Scientist: The target is a lysozyme from Alteromonadaceae.

Its sequence: MKYTKLFQQIEHHEGRRYEPYKCSRGYWTIGVGRNLDTTGLSKQESIEIFGEIVPKSEYVSRLKAKPLNDNQIDMLLREDVSTAEDGCYSLVMMGVLNDARKAVLINMAFQMGINGLSKFTNTLVYISLEQYEQASEEMLDSKWHREDSPTRALEMSEQMKTGEWQ

The starting minibinder: RRPRKPFHMPGGMTDEQKEQLRVLIDFVAGELAGAEQEAADLGPPNVSPEDRADIEAIRDDLDDLRDILAEAEAA

Backbone model:
């Protein structure tokens, strides 16, 4: 896997923020797409950021007072990419995919979670049949494309279709 | 939930492709079982129409996946 390109694409779509902000869905978010309201911070992440484990209710105030540095953001990004990648390997035999097509699934799991990705049933069937044009068309027949993230969905569908990094 | 064209499987499915489909089937079956358990815990009158539609969609997807695999195994 070309992790440098994968991280660049995810950061391109999610942005990189040192202070807490509200995402388009109204959740407190930081770094590269880390959702503070749902995912939060693990115990180890809290220790690396705050020096101690703190309740979720304190995250936003503490992070406004002391923003993340790049190393802390990269730690969160690596964990979230690892979680998304592990989820993809548990759902799909990724071995038939080149790195660009693997990155599409990891990008989707990163954004919507592995359960969200699993609802793209037709897409996943077409991928297992190595029918990537049909998979890309099914990706666009979705609320994800029509409402949530039209540009991201278009770029990821083109990458699935062609097998070339966008 | 619009109907779609049947999948085209020129040359059939390899053993590896069938195994990928089984993994997906197992995952979706687990999601359905979880959603059905949550609905049972709430009680049928307390399950929203949206949640009922979601369970139906997962069930339909699972049935479709099982049909695809059965067709591939019969070939």
């Amino acid at each position: 896997m070309k992790y440098t390109k994968l991280f660049q694409q995810i950061e391109h779509h999610e942005g990189r923020r040192y202070e807490p902000y509200k995402c388009s869905r109204g959740y407190w978010t930081i770094g590269v797409g880390r959702n503070l309201d749902t995912t939060g911070l693990s115990k180890q992440e809290s220790i690396e950021i705050f020096g101690e484990i703190v309740p979720k209710s304190e995250y936003v105030s503490r992070l406004k007072a002391k923003p993340l540095n790049d190393n802390q953001i990269d730690m969160l990004l690596r964990e979230d990419v690892s979680t998304a990648e592990d989820g993809c390997y548990s759902l799909v035999m990724m071995g038939v995919l080149n790195d660009a097509r693997k990155a599409v699934l990891i990008n989707m799991a990163f954004q919507m979670g592995i359960n969200g990705l699993s609802k793209f049933t037709n897409t996943l069937v077409y991928i297992s049949l190595e029918q990537y044009e049909q998979a890309s068309e099914e990706m666009l027949d979705s609320k994800w494309h029509r409402e949530d993230s039209p540009t991201r969905a278009l770029e990821m569908s083109e990458q699935m279709k062609t097998g070339e990094w966008q | 939930r619009r109907p779609r064209k049947p999948f085209h499987m020129p040359g059939g499915m390899t053993d590896e492709q069938k195994e990928q489909l089984r993994v997906l089937i197992d995952f979706v079956a687990g999601e359905l079982a979880g959603a059905e358990q949550e609905a049972a815990d709430l009680g049928p009158p307390n399950v929203s129409p949206e949640d009922r539609a979601d369970i139906e969609a997962i069930r339909d997807d699972l049935d479709d996946l099982r049909d695809i695999l059965a067709e591939a195994e019969a070939a």

Colleague: All the structures and binding effects here are computed predictions, and they may be mistaken.

Scientist: What does Asp54Asn do in the binder?

Colleague: It is expected to reduce affinity. Asp54, in helix 2, has no stable partner, while asparagine hydrogen-bonds to the target's Lys119. Elsewhere, binder Gln17 gains packing on target Leu129, but binder Asp61 loses its hydrogen bond to target Thr121, which may outweigh the gains.

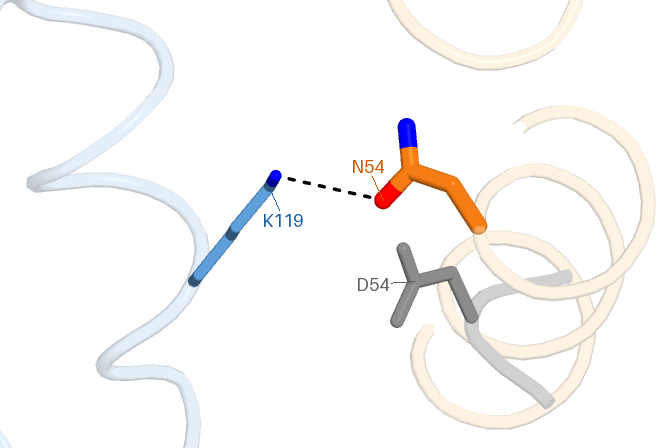
Asp54Asn beside target Lys119, with the old side chain in gray, the new one in orange and target residues in blue. These views use one predicted model apiece and draw its polar contacts as dashes; the text follows the consensus of the predictions, so the two can differ.

Scientist: And Arg4Glu?

Colleague: Predicted binding is reduced. Arg4, in the binder's opening loop, hydrogen-bonds to the target's Asn122, whereas glutamate finds no lasting contact. A negative charge may also sit poorly near the target's Glu138.

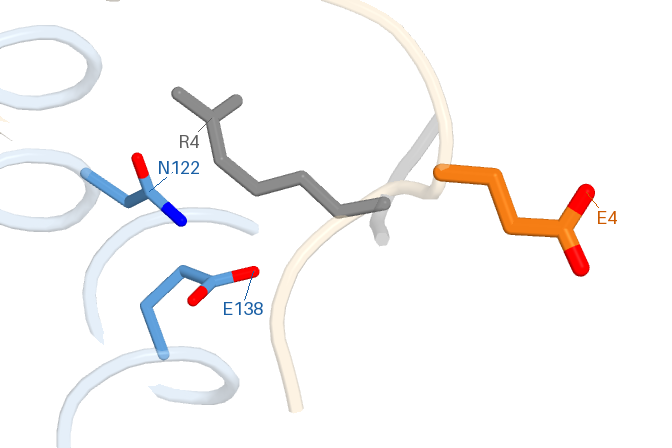
Arg4Glu with target Asn122 and Glu138.

Scientist: How does Glu19Gln + Glu31Asp fare?

Colleague: The predicted effect is negative. In helix 1, position 19 stops packing against the target's Met93. The shorter Asp31 gives up glutamate's hydrogen bond to target Ser118 and only grazes Lys119. Either substitution could be responsible.

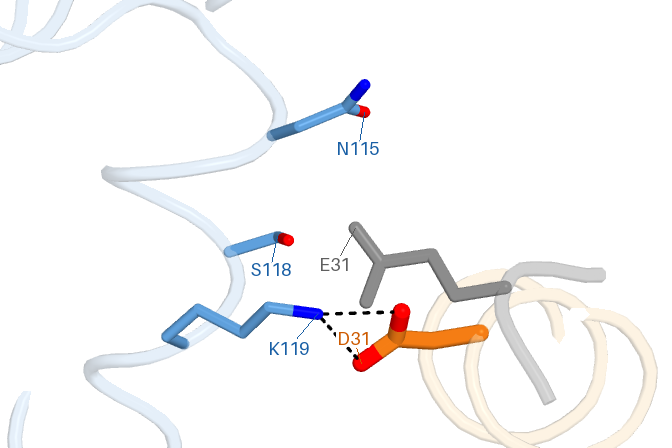
Glu31Asp with target Asn115, Ser118 and Lys119.

Scientist: What about Arg4Gln + His8Met?

Colleague: This design is predicted to bind more weakly. The original loop residues hydrogen-bond to the target, Arg4 to Asn122 and His8 to Gln131 through a backbone bond. The variant has no reliable placement, so I cannot describe new contacts or divide the blame.

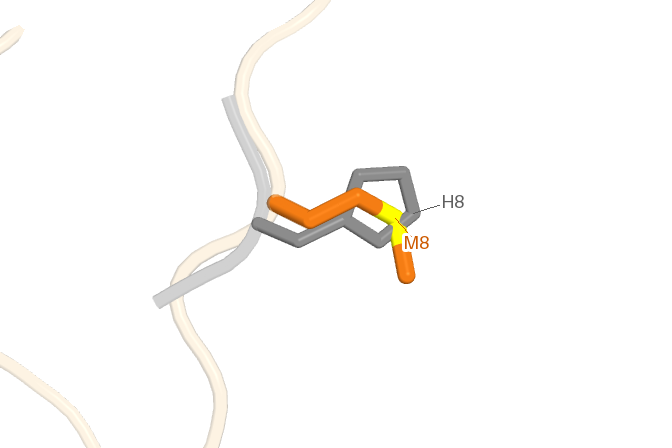
His8Met, with no target residue near enough to be drawn.

Scientist: What happens with Phe7Glu?

Colleague: It is predicted to be severely damaging. The loop's phenylalanine rests against the target's Asn122, Val125 and Tyr126, and with glutamate the binding arrangement becomes uncertain. A charged group is probably a poor replacement for a ring covering that largely nonpolar patch.

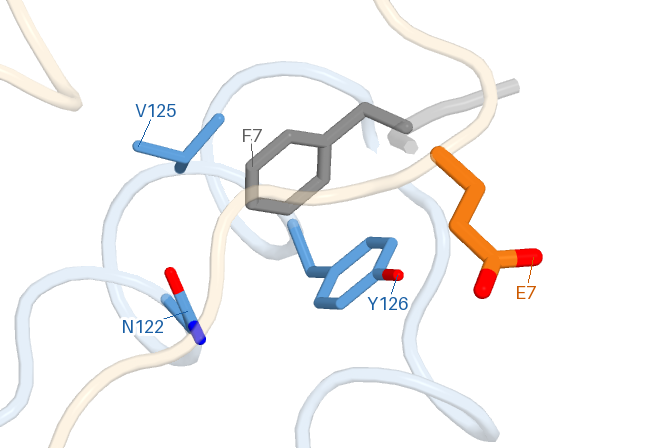
Phe7Glu with target Asn122, Val125 and Tyr126.

Scientist: And Glu16Val?

Colleague: Predicted binding is essentially unchanged. This helix 1 position is peripheral: glutamate brushes the target's Met93, and valine brushes Met93 and Val96. Binder Gln17 again gains packing on target Leu129, while binder Asp61 loses its bond to Thr121. The starting design remains the parent sequence.

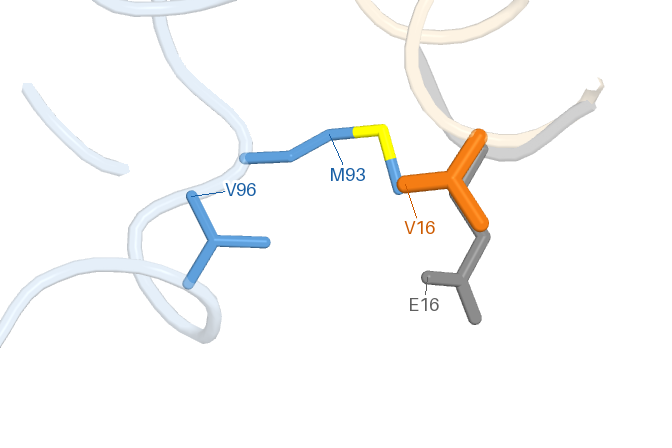
Glu16Val with target Met93 and Val96.

Scientist: What comes of Gln20Lys + Leu24Tyr?

Colleague: The pair is expected to enhance affinity greatly, and this design becomes the parent sequence. Both sit in helix 1. Gln20 packs on the target's Met93 and Ser128 and bonds to the Met93 backbone; lysine instead lies against Leu129 and forms a salt bridge with Glu130. Leu24 packs on target Leu91 and Leu124; tyrosine packs on Met93, Leu124 and Ser128 and hydrogen-bonds to the Leu91 backbone.

The binder also shifts. Its Pro6 and His8 gain backbone hydrogen bonds to target Asn122 and Tyr126, respectively, and its Met9 packs on Tyr126. Meanwhile, its Phe27 leaves target Ile114 and Ser118, and its Asp61 loses the bond to Thr121. This design alone cannot apportion the credit.

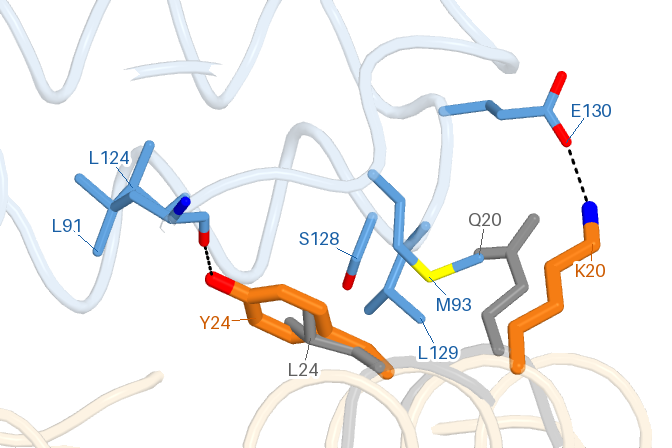
Gln20Lys + Leu24Tyr with target Leu91, Met93, Leu124, Ser128, Leu129 and Glu130, the old binder overlaid on the new pose.

Scientist: What does Tyr24Phe do from there?

Colleague: Predicted binding is sharply reduced. Phenylalanine packs on the target's Leu124, Val125 and Ser128, but loses the Met93 contact and the hydrogen bond to Leu91. Binder Pro6 also loses its bond to target Asn122. Only a hydroxyl is removed, which suggests that this group helps anchor the whole arrangement.

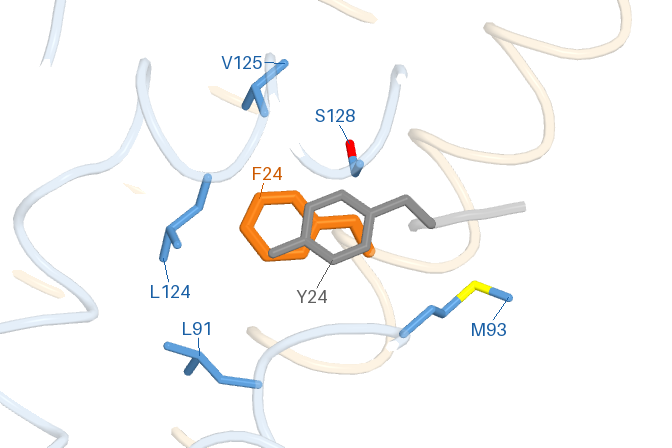
Tyr24Phe with target Leu91, Met93, Leu124, Val125 and Ser128.

Scientist: How about Glu31Gly?

Colleague: It is predicted to be tolerated, with no real gain, so it is not carried forward. Glu31 now packs against the target's Ser90, and glycine makes no steady contact. That packing seems dispensable.

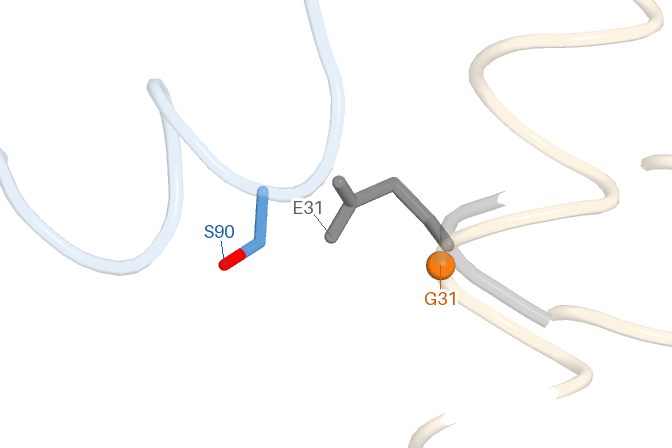
Glu31Gly beside target Ser90.

Scientist: And Lys5Asn?

Colleague: The predicted effect is strongly negative. In the parent sequence, this loop lysine forms salt bridges with the target's Glu138 and Asp141. Asparagine is shorter and neutral, and the variant cannot be placed with confidence. The charge pairing probably holds the loop down.

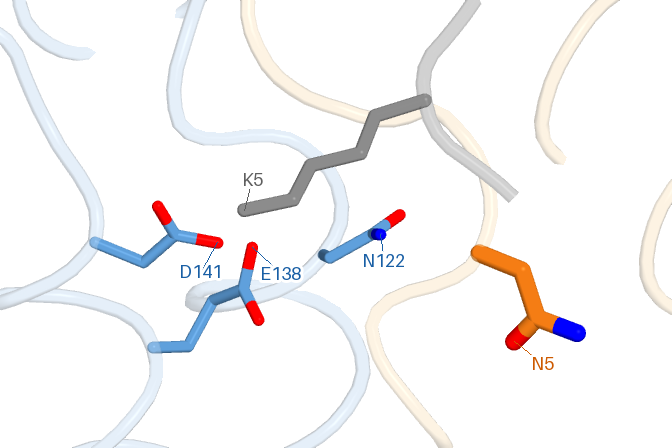
Lys5Asn overlaid on the earlier design's pose, with target Asn122, Glu138 and Asp141.

Scientist: What is the effect of Val23Glu?

Colleague: The design is predicted to bind more tightly and becomes the parent sequence. Valine, in helix 1, packs on the target's Met93, while glutamate only skims it, so the contacts do not explain the gain. Glutamate generally suits helices better than valine, which may contribute.

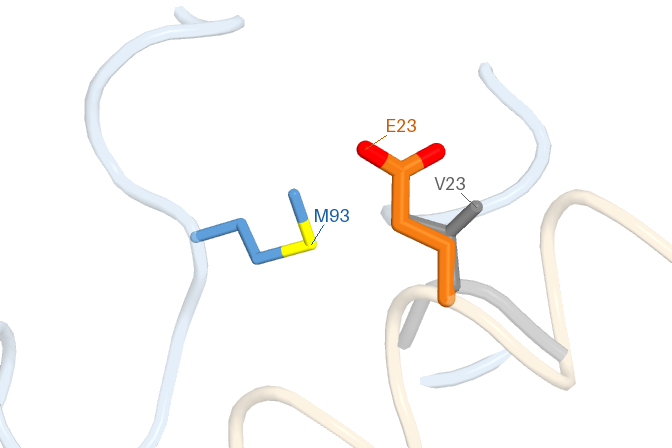
Val23Glu beside target Met93.

Scientist: What about Glu31Gln?

Colleague: That is expected to reduce affinity. Both side chains pack against the target's Ser90, leaving no clear explanation. Lost charge alone is unconvincing, since glycine is predicted to be tolerated here.

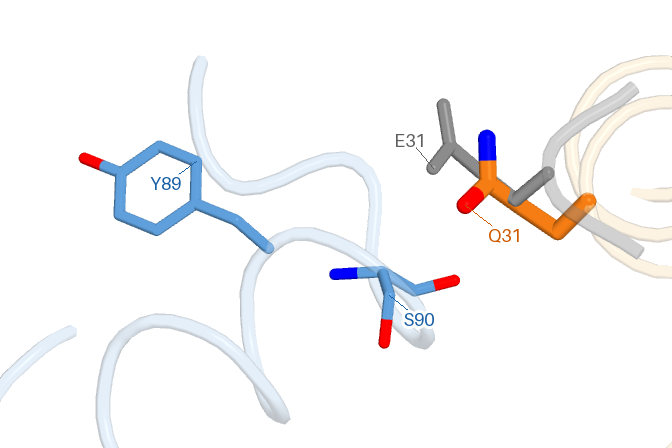
Glu31Gln with target Tyr89 and Ser90.

Scientist: And Lys20Arg?

Colleague: Predicted binding stays about the same, and lysine is retained. Arginine trades the salt bridge with the target's Glu130 for a hydrogen bond to the Ser128 backbone. That particular bridge appears replaceable.

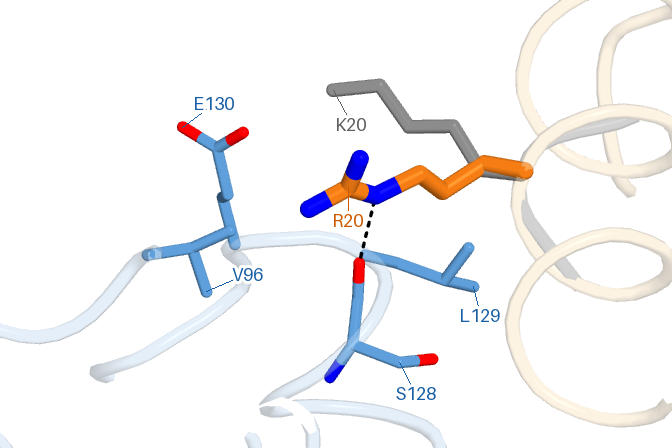
Lys20Arg with target Val96, Ser128, Leu129 and Glu130.

Scientist: How does Asp61Leu fare?

Colleague: It is predicted to be advantageous and joins the parent sequence. Aspartate, in helix 2, offers a hydrogen bond to the target's Thr121, though that bond comes and goes among designs. Leucine packs on both Thr121 and Leu124. It probably suits this spot because it covers nonpolar surface without burying a charge.

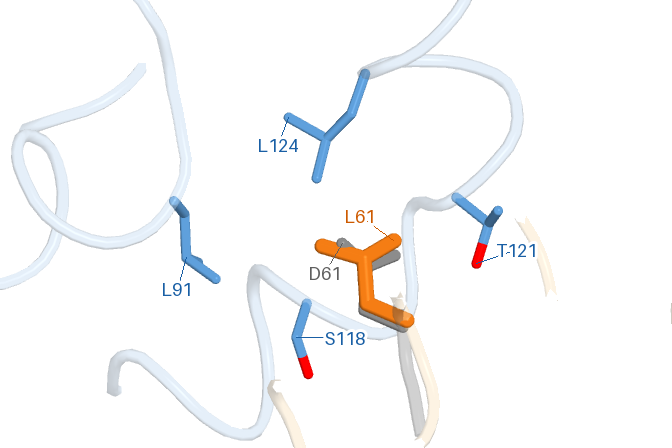
Asp61Leu with target Leu91, Ser118, Thr121 and Leu124.

Scientist: What happens with Lys20Val + Phe27Gln?

Colleague: The predicted effect is neutral, so neither is kept. Val20 replaces the salt bridge to target Glu130 with packing on Met93 and Leu129. Phe27 lies along the target from Ser90 to Met93, whereas glutamine hydrogen-bonds to the backbone of Tyr89 and Val92.

Elsewhere, binder Tyr24 gains packing on target Leu91 and Val92, and binder Glu31 bonds to Ser90. The binder's Met9 and Glu23 lose their packing on target Tyr126 and Met93, respectively. These gains and losses may cancel.

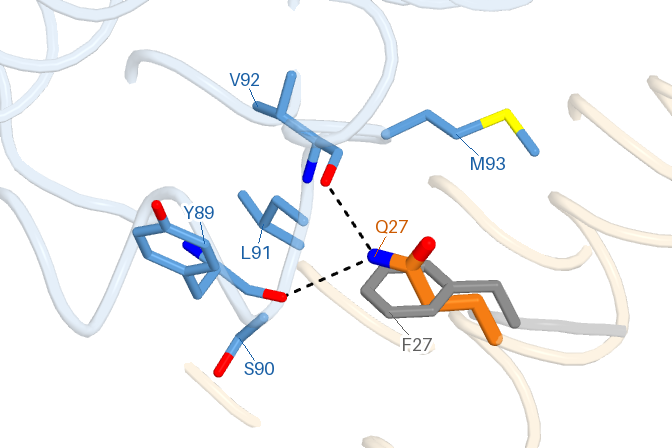
Phe27Gln with target Tyr89, Ser90, Leu91, Val92 and Met93.

Scientist: And Ala57Thr?

Colleague: Predicted binding is largely unchanged, and alanine stays. In helix 2, it packs on the target's Asn115; threonine adds a hydrogen bond there and reaches Ile114. Binder Lys5 gains a backbone bond to target Asn122, and binder Lys20 packs on Leu129. However, binder Phe27 loses its packing on target Ser90 and Leu91, perhaps offsetting the additions.

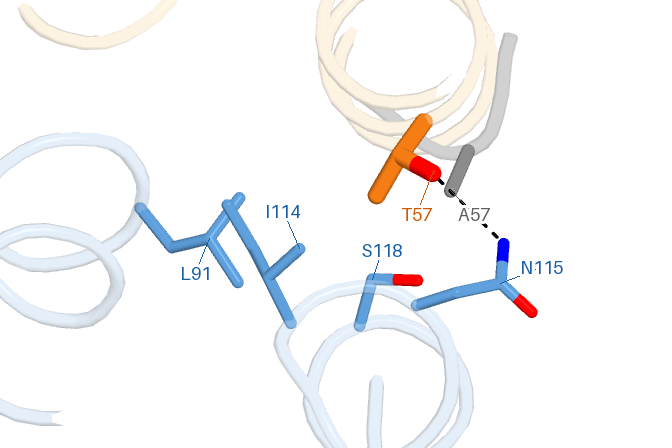
Ala57Thr with target Leu91, Ile114, Asn115 and Ser118.

Scientist: What does Ile68Leu do?

Colleague: It is expected to leave affinity about level and is not adopted. Isoleucine, in helix 2, lightly touches the target's Thr121, Asn122 and Val125, while leucine packs on Val125. Either nonpolar shape seems adequate.

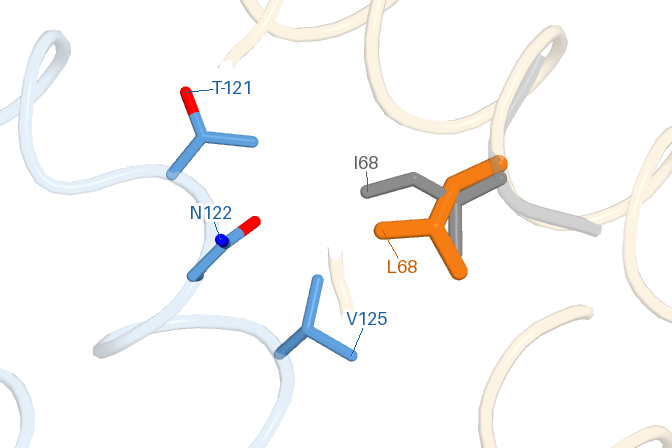
Ile68Leu with target Thr121, Asn122 and Val125.

Scientist: Which design is best overall?

Colleague: The one carrying Gln20Lys + Val23Glu + Leu24Tyr + Asp61Leu. It is predicted to bind far more tightly than the start, with a confidently modelled interface.

Its sequence: RRPRKPFHMPGGMTDEQKEKLREYIDFVAGELAGAEQEAADLGPPNVSPEDRADIEAIRDLLDDLRDILAEAEAA

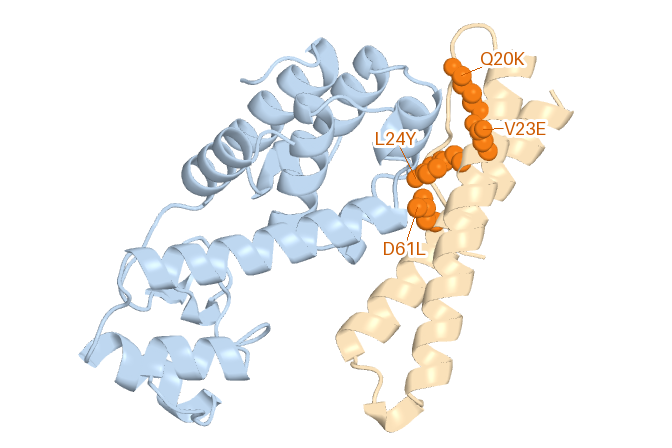
The final complex, with the target in pale blue, the binder in pale orange and the side chains that differ from the start as orange spheres.

Scientist: So what does this target want from a binder?

Colleague: In the binder's loop, the predictions favor a positive Lys5 facing target Glu138 and Asp141, and an aromatic Phe7 over Val125 and Tyr126. In helix 1, they favor Tyr24, whose ring packs among target Met93, Leu124 and Ser128 while its hydroxyl reaches the Leu91 backbone. In helix 2, they favor a nonpolar Leu61 against target Thr121 and Leu124. Glutamate is preferred to valine at binder position 23, for unclear reasons, and positions 16, 20, 57 and 68 show some latitude.

The predictions argue against removing the hydroxyl at 24, neutralizing Lys5 or putting an acid at 7. More moderately, they disfavor Gln31 and, in the starting design, Glu4 or Asn54. An added hydrogen bond does not by itself improve predicted binding, so weigh each new contact against what is lost elsewhere.